Replacing side chains in a minibinder against the HigA antitoxin

The target is a HigA family addiction module antitoxin from Faecalibaculum.

Target sequence: MESSKTYIAFQPGYYLQEYIEDREISEEELAEKMNVSVQYIKDLINGDAPMTRETSVKLECALGLSSGYWLRLEKGYQKRLKLVREENELEKREKPQ

Starting binder sequence: SEKAIAVSEEIPELLEKLYVKARKEKDPKLAAAAISIVKASPLANVRLMGEPDSGLSEEEKYRKLQDNKSFLIKVLKEVEEAAAAENN

Backbone model:
């Protein structure tokens, strides 16, 4: 997740992490099901990798979760992430030196 | 359905607003309770809107999402009211 003074944006991976914990599915196990690296799963959960259409389809195949759902989460995340980043940029300008 | 999707898209914004307010809350019990709610809500969202074979009708999904939204709004109000009281 990425934050600013007044905003925070939760990546789709924040939701994925809670789901796989509840289902008792490890990151390694999910990576095997998706045919991706464990590091890629970690990056997805931490928000360091985007929820792409390809990844959403792999999640649907691995977990049975709607790919459309993940893409809607990603779209909302990107909108709110823009607010976070714009506020952080303004704060840099307000702290000269 | 369009109704369920619309409500489901409001919930992440409410969670994010609640998280920001909870981080600024000076009462540690209220702050911890609010953070716990923020952490628990994503699972319900994934199950209601991500799982295609939930066995729930679209109206049932909508009502559960509305209940979740209403609960989050109530908690957000409590944190906002506590913050206002602290500033007086």

Every structure and every effect on binding described here is computed, not measured.

What happens if the binder takes Leu15 to Glu, Arg23 to Thr and Val38 to Asn? The variant scores far below the starting design, and the model cannot place it reliably on the target. Binder Leu15 and Val38, on the first and second helices, both rest against target Phe10, while binder Arg23 only grazes target Ser3. Surrounding an aromatic ring with polar groups plausibly costs hydrophobic contact.

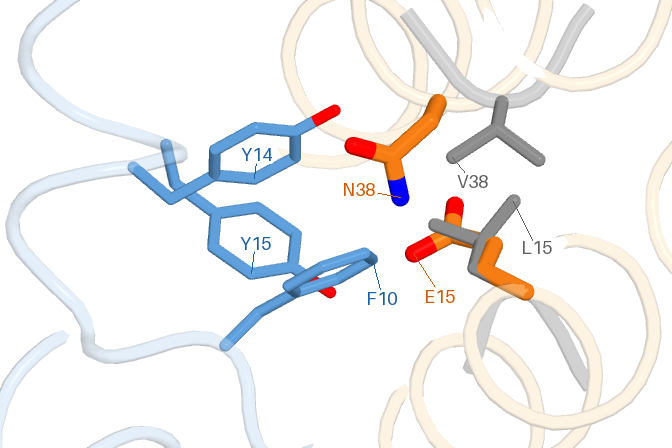
Binder Val38 to Asn and Leu15 to Glu, laid onto the earlier pose near target Phe10, Tyr14 and Tyr15, with old side chains gray, new ones orange and target residues blue. Dashes in these pictures mark polar contacts in a single prediction; the text follows the consensus of the predictions, so the two can differ.

How about Glu13 to Leu, Val38 to Pro and Asn45 to Ser? The predicted effect is strongly negative, with no dependable binding arrangement. In the starting binder, Glu13 lies against target Arg80, and Asn45 touches target Tyr15 and hydrogen bonds to target Tyr69. Serine may fall short of that bond, and proline could distort the second helix.

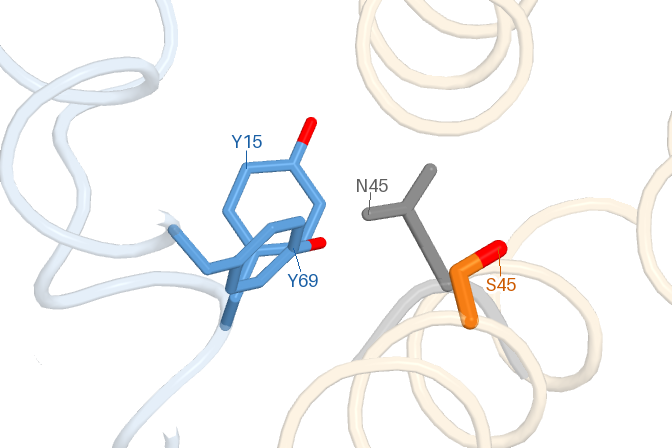
Binder Asn45 to Ser, with target Tyr15 and Tyr69.

What do Glu16 to Tyr, Arg47 to Tyr and Gly50 to Ala do? They are expected to hurt badly, and the complex becomes uncertain. Binder Glu16 ordinarily nestles among target Ile8, Ala9 and Phe10, hydrogen bonds to the Phe10 backbone and forms a salt bridge with target Arg80. Binder Arg47 pairs with target Asp22, and Gly50 makes a backbone hydrogen bond with target Ser66. Neutral tyrosines can supply neither salt bridge.

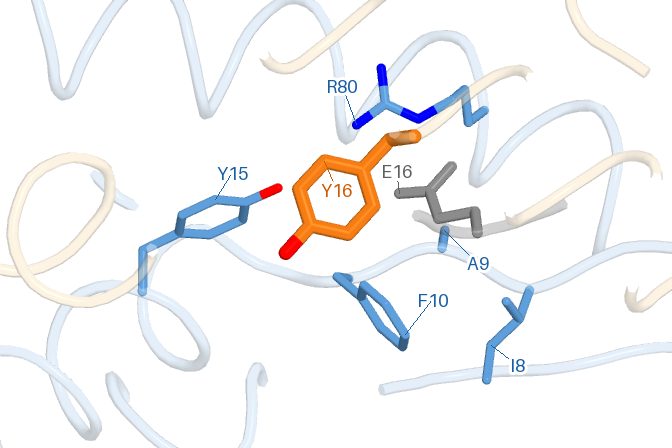
Binder Glu16 to Tyr, laid onto the earlier pose, with target Ile8, Ala9, Phe10, Tyr15 and Arg80.

Now consider Glu16 to Asp, Lys39 to Glu and Glu51 to Lys: which way does the prediction move? It falls far below the start, leaving no trustworthy placement. Aspartate keeps the charge of binder Glu16 but has less reach. Binder Lys39 sits near target Glu18, which could repel a glutamate. Binder Glu51, in the loop after the second helix, normally hydrogen bonds to target Tyr19 and leans on Leu65, an arrangement lysine may not reproduce.

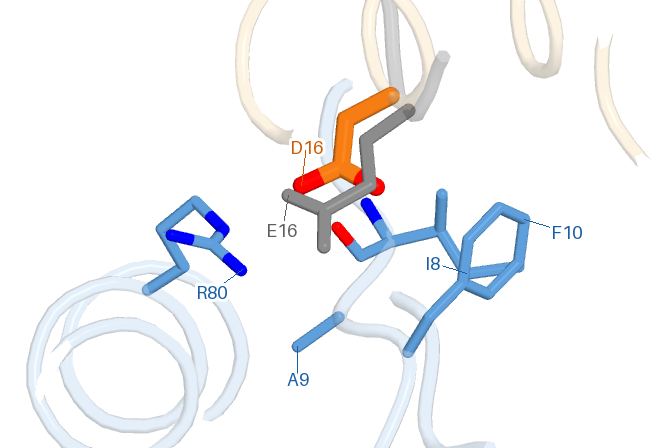
Binder Glu16 to Asp, laid onto the earlier pose, with target Ile8, Ala9, Phe10 and Arg80.

What should we expect from Glu16 to Gln, Asn45 to Gln and Pro52 to Leu? This step is predicted to be highly deleterious, and its docking is unresolved. Glutamine matches binder Glu16 in length but lacks the charge that suits target Arg80. At binder position 45, the extra carbon may misalign the bond to target Tyr69. Binder Pro52 has only a glancing contact with target Gly64 to lose.

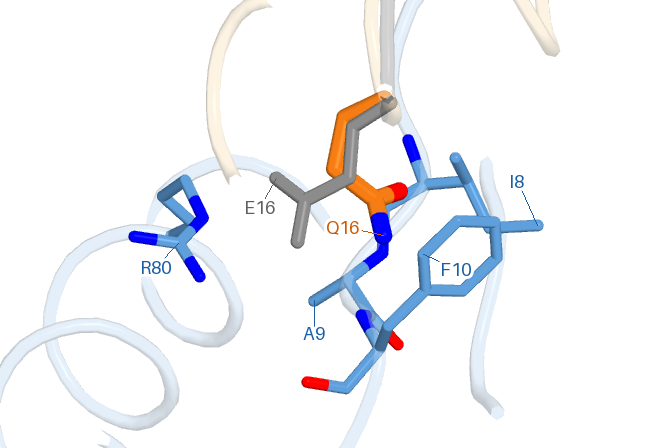
Binder Glu16 to Gln, laid onto the earlier pose, with target Ile8, Ala9, Phe10 and Arg80.

Suppose the replacements are Val20 to Leu, Lys39 to Ala and Glu51 to His; what then? They are predicted to weaken binding greatly, with no convincing complex. Binder Val20 fits against target Thr6, Tyr7 and Ile8, where leucine might be too large. Alanine removes a positive charge near target Glu18, and histidine may miss the bond to target Tyr19.

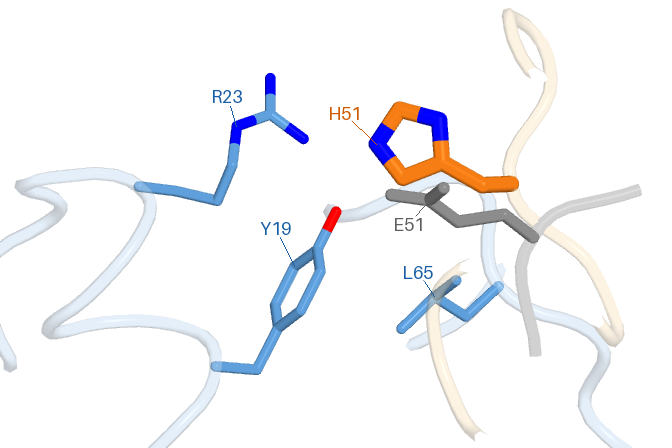
Binder Glu51 to His, with target Tyr19, Arg23 and Leu65.

How does the binder fare with Glu16 to Asp, Leu43 to Val and Met49 to Ile? It scores far below the start and has no settled position. Besides shortening the acid again, this step alters binder Leu43, which covers target Tyr19 and Asp22, and Met49, which lies on target Tyr69. Valine and isoleucine branch close to the backbone and may reach these surfaces less well.

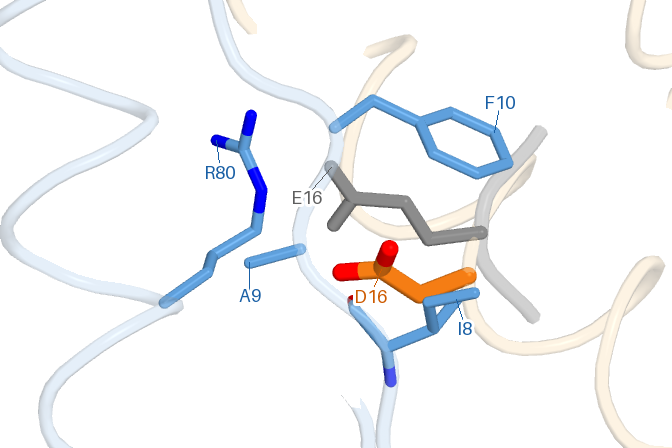
Binder Glu16 to Asp, overlaid on the earlier pose beside target Ile8, Ala9, Phe10 and Arg80.

And what of Leu15 to Arg, Arg47 to Pro and Glu51 to Met? The predicted effect is very negative, again without a reliable structure for the pair. Arginine brings charge to a hydrophobic contact with target Phe10, proline cannot pair with target Asp22, and methionine lacks the carboxylate that bonds to target Tyr19. Any of these could contribute.

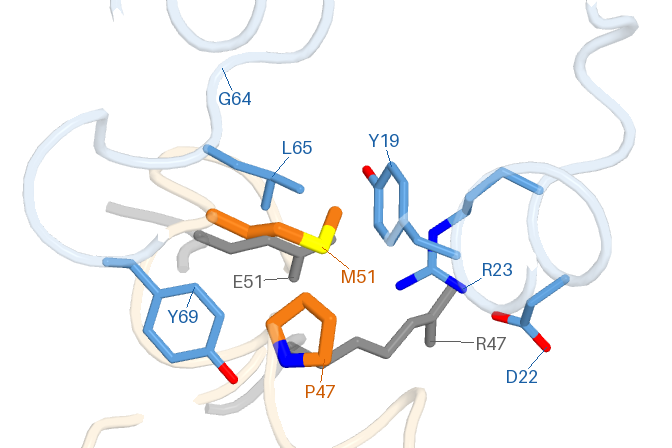
Binder Glu51 to Met and Arg47 to Pro, with target Tyr19, Asp22, Arg23, Gly64, Leu65 and Tyr69.

Where do Glu13 to Gln, Pro42 to Trp and Asn45 to Lys leave us? They are expected to hurt severely, and the binder's placement is doubtful. Binder Pro42 sits against target Tyr14, Tyr15 and Glu18, where a rigid double ring may fit poorly. The other replacements remove an acid beside target Arg80 and the amide that bonds to target Tyr69.

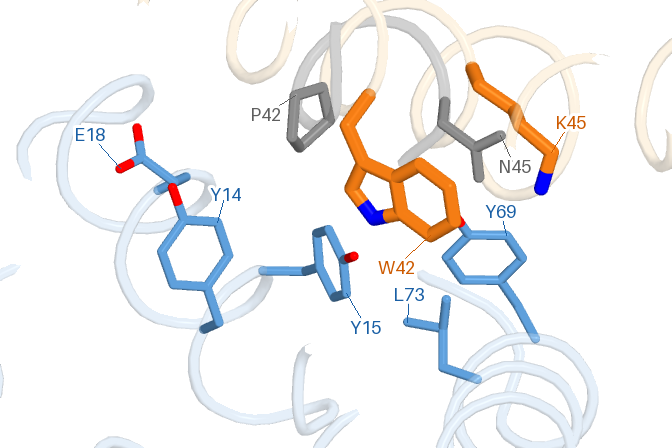
Binder Pro42 to Trp and Asn45 to Lys, with target Tyr14, Tyr15, Glu18, Tyr69 and Leu73.

What follows from Pro12 to Ile, Pro52 to Val and Glu81 to Ala? The variant scores far below the start. Binder Pro12 rests on target Tyr15, whereas isoleucine merely brushes it. Binder Val52 gains a backbone hydrogen bond with target Gly64, and position 81 stays clear of the target. Elsewhere, binder Glu16 loses target Ala9 and its bond to the Phe10 backbone, and binder Val20 loses target Tyr7, suggesting that the first helix sits less well.

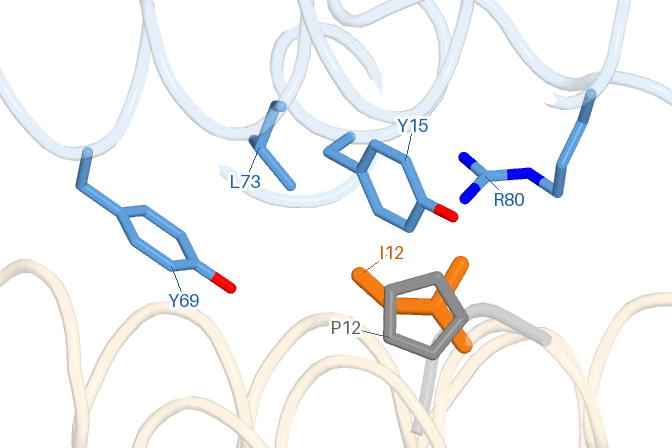
Binder Pro12 to Ile, with target Tyr15, Tyr69, Leu73 and Arg80.

What about Leu15 to Ile, Pro42 to Arg and Pro52 to Lys? This step is predicted to strengthen binding and becomes the running best. Binder Ile15 keeps the contact with target Phe10. Binder Arg42 still lies along target Tyr14 and Tyr15 and adds a salt bridge to Glu18. Binder Lys52 spreads over target Gly64, Leu65 and Ser66, pairs with Glu60 and bonds to the Gly64 backbone. Binder Lys39 also pairs with target Glu18, although a few contacts fade, including binder Val38 with target Phe10. Matching the target's acids is a plausible benefit, but no single replacement can be credited.

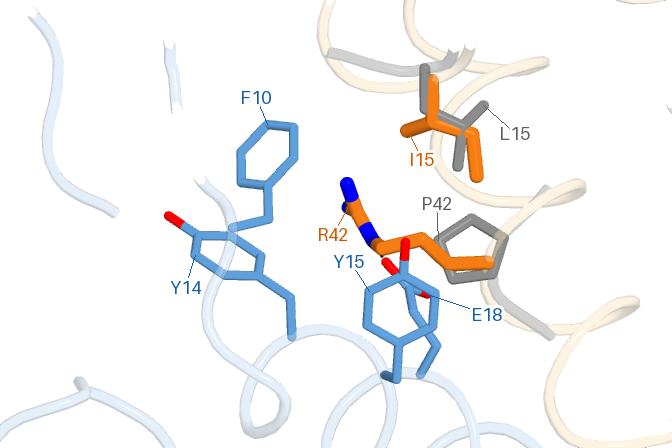
Binder Pro42 to Arg and Leu15 to Ile, with target Phe10, Tyr14, Tyr15 and Glu18.

From there, what do Glu16 to His, Asn45 to Leu and Lys52 to Pro bring? The result scores far below the running best. Binder His16 hydrogen bonds to target Arg80, but the salt bridge and the bond to the Phe10 backbone are gone. Leucine cannot bond to target Tyr69, and proline gives up target Glu60. Binder Glu13 now pairs with target Arg80, yet binder Ile5, Pro12 and Ile15 all lose contacts, hinting at a loosened first helix.

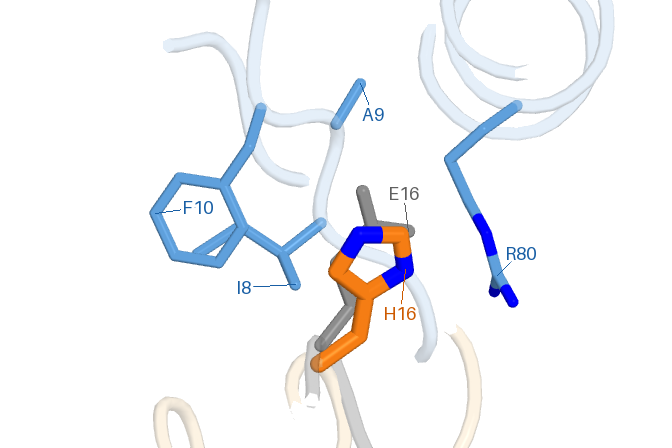
Binder Glu16 to His, with target Ile8, Ala9, Phe10 and Arg80.

How will Leu43 to Arg, Asn45 to Gly and Gly50 to Tyr turn out? They are predicted to be strongly deleterious, and no credible complex emerges. Binder Leu43 has been covering target Glu18, Tyr19 and Asp22, and arginine may fit differently. Glycine removes the side chain that bonds to target Tyr69, while tyrosine could crowd the close backbone approach to target Ser66.

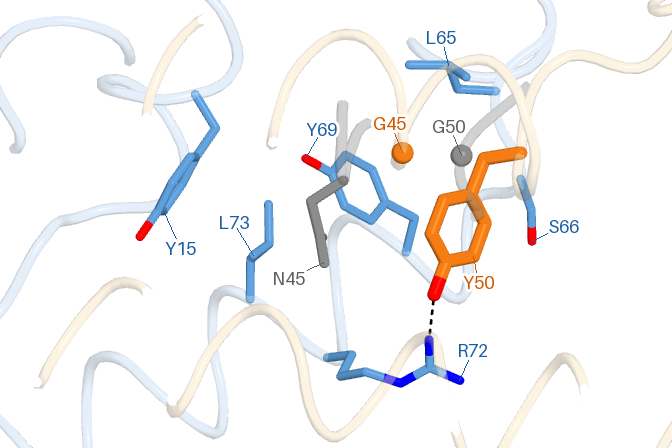
Binder Gly50 to Tyr and Asn45 to Gly, with target Tyr15, Leu65, Ser66, Tyr69, Arg72 and Leu73.

What is the effect of Ala4 to Val, Val38 to Ile and Ala44 to Leu? They are expected to help, and all three join the running best. None of these positions holds a lasting contact with the target before or after. Binder Arg42 gains close contact with target Phe10 and Glu18, while binder Glu13 slips from target Arg80. The larger side chains might steady the binder's own fold, but the contacts do not explain the gain.

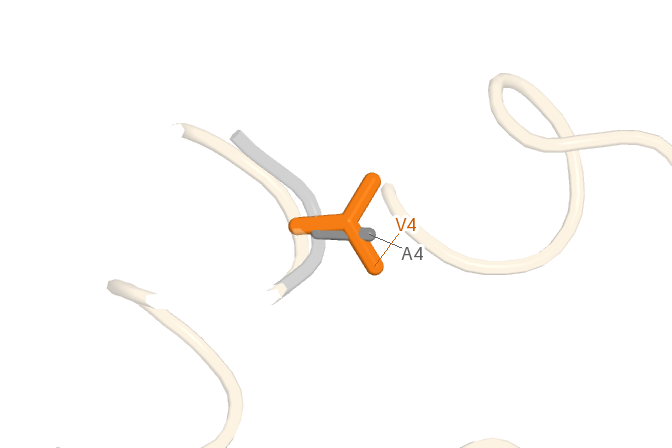
Binder Ala4 to Val, with no target residue near enough to be drawn.

How do Lys24 to Leu, Arg42 to Phe and Leu43 to Asp compare? Their predicted effect is negative. Binder Phe42 touches the same residues as the arginine, and Leu24 drops only a faint contact with target Lys5. Binder Asp43 gains a salt bridge with target Arg23, but leaves target Tyr19 and puts its charge beside target Asp22. That repulsion and lost packing are plausible causes.

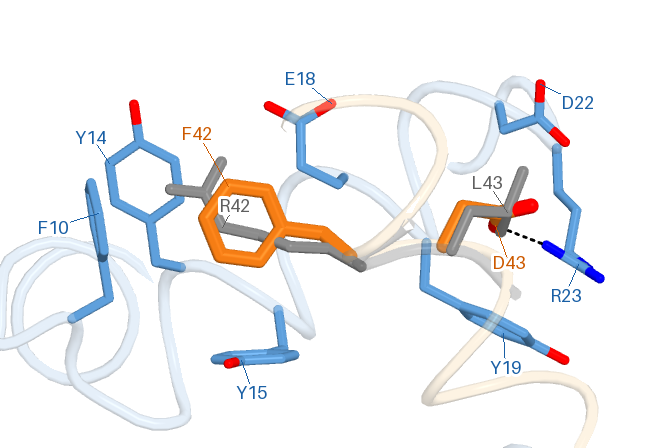
Binder Arg42 to Phe and Leu43 to Asp, with target Phe10, Tyr14, Tyr15, Glu18, Tyr19, Asp22 and Arg23.

What happens with Arg42 to Met, Met49 to Ala and Lys52 to Pro? The step is predicted to be roughly neutral and is not kept. Binder Met42 retains target Phe10, Tyr14, Tyr15 and Glu18, and Ala49 still meets target Tyr69. Proline loses the bonds to target Glu60 and Gly64, while the binder's first helix picks up contacts with target Met1, Tyr15 and Arg80. Positive charge at positions 42 and 52 thus appears dispensable, at least in this combination.

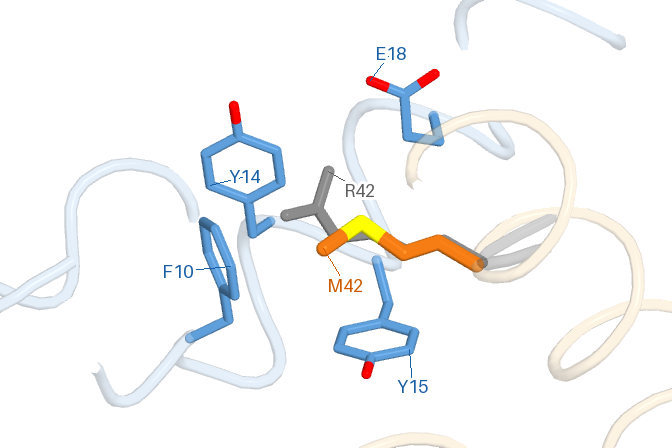
Binder Arg42 to Met, with target Phe10, Tyr14, Tyr15 and Glu18.

And if we make Glu13 to Gln, Ile15 to Tyr and Arg23 to Gly? Binding is predicted to weaken sharply. Binder Tyr15 leaves target Phe10 to hydrogen bond with the target's own Tyr15. Binder Gln13 no longer approaches target Arg80, and glycine loses the arginine's bond to the backbone of target Ser4. Binder Glu16 also loses its bond to the Phe10 backbone, and new contacts with target Met1 and Glu21 apparently do not compensate.

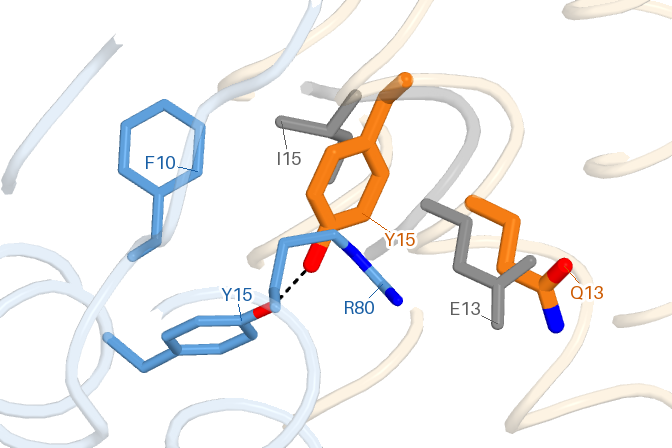
Binder Ile15 to Tyr and Glu13 to Gln, with target Phe10, Tyr15 and Arg80.

What comes of Ile5 to Val, Tyr19 to His and Glu51 to Gly? The variant scores below the running best. Binder His19 preserves contact with target Ile8 and Phe10, but Val5 scarcely reaches target Arg72. Binder Gly51 loses the hydrogen bond to target Tyr19 and most of the contact with it and Leu65. The smaller side chains probably leave the interface less well filled.

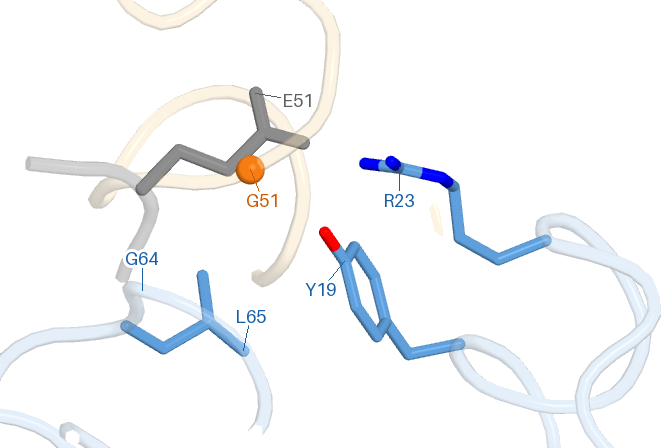
Binder Glu51 to Gly, with target Tyr19, Arg23, Gly64 and Leu65.

The best design overall carries Ala4 to Val, Leu15 to Ile, Val38 to Ile, Pro42 to Arg, Ala44 to Leu and Pro52 to Lys. It scores far above the start, and its interface is modelled with confidence.

Final binder sequence: SEKVIAVSEEIPELIEKLYVKARKEKDPKLAAAAISIIKASRLLNVRLMGEKDSGLSEEEKYRKLQDNKSFLIKVLKEVEEAAAAENN

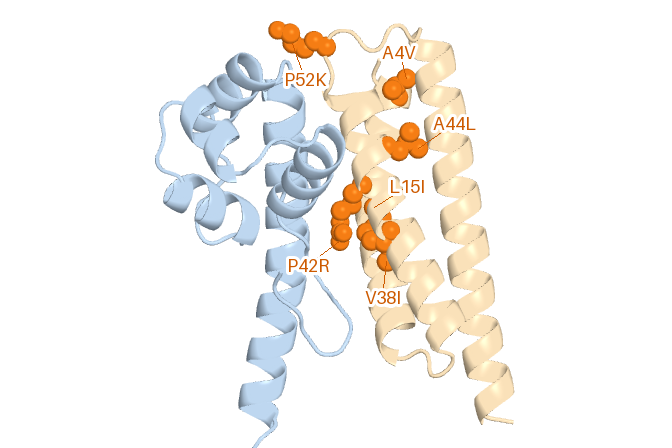
The whole final complex, with the target pale blue, the binder pale orange and the side chains that differ from the start as orange spheres.

So what does this target want? Replacements always come in groups here, so each preference is an inference. On the binder's first helix, the predictions favor Glu16, bridging target Arg80 and the Phe10 backbone; every variant that replaces it or loses that backbone bond scores far lower. Around it they favor Pro12 against target Tyr15, leucine or isoleucine at 15 against target Phe10, and Tyr19 and Val20 over target Ile8.

On the second helix and following loop, they favor a long, flexible side chain at 42, hydrophobic Leu43, a small Gly50, and Asn45 and Glu51 bonding to target Tyr69 and Tyr19. Binder Val46, never varied, sits among target Tyr15, Tyr19, Leu65 and Tyr69. Lysines at 39 and 52 complement target Glu18 and Glu60, though the latter seems optional. The predictions disfavor charged or bulky residues at 15, prolines at 38 or 47, and acids facing target Glu18 and Asp22.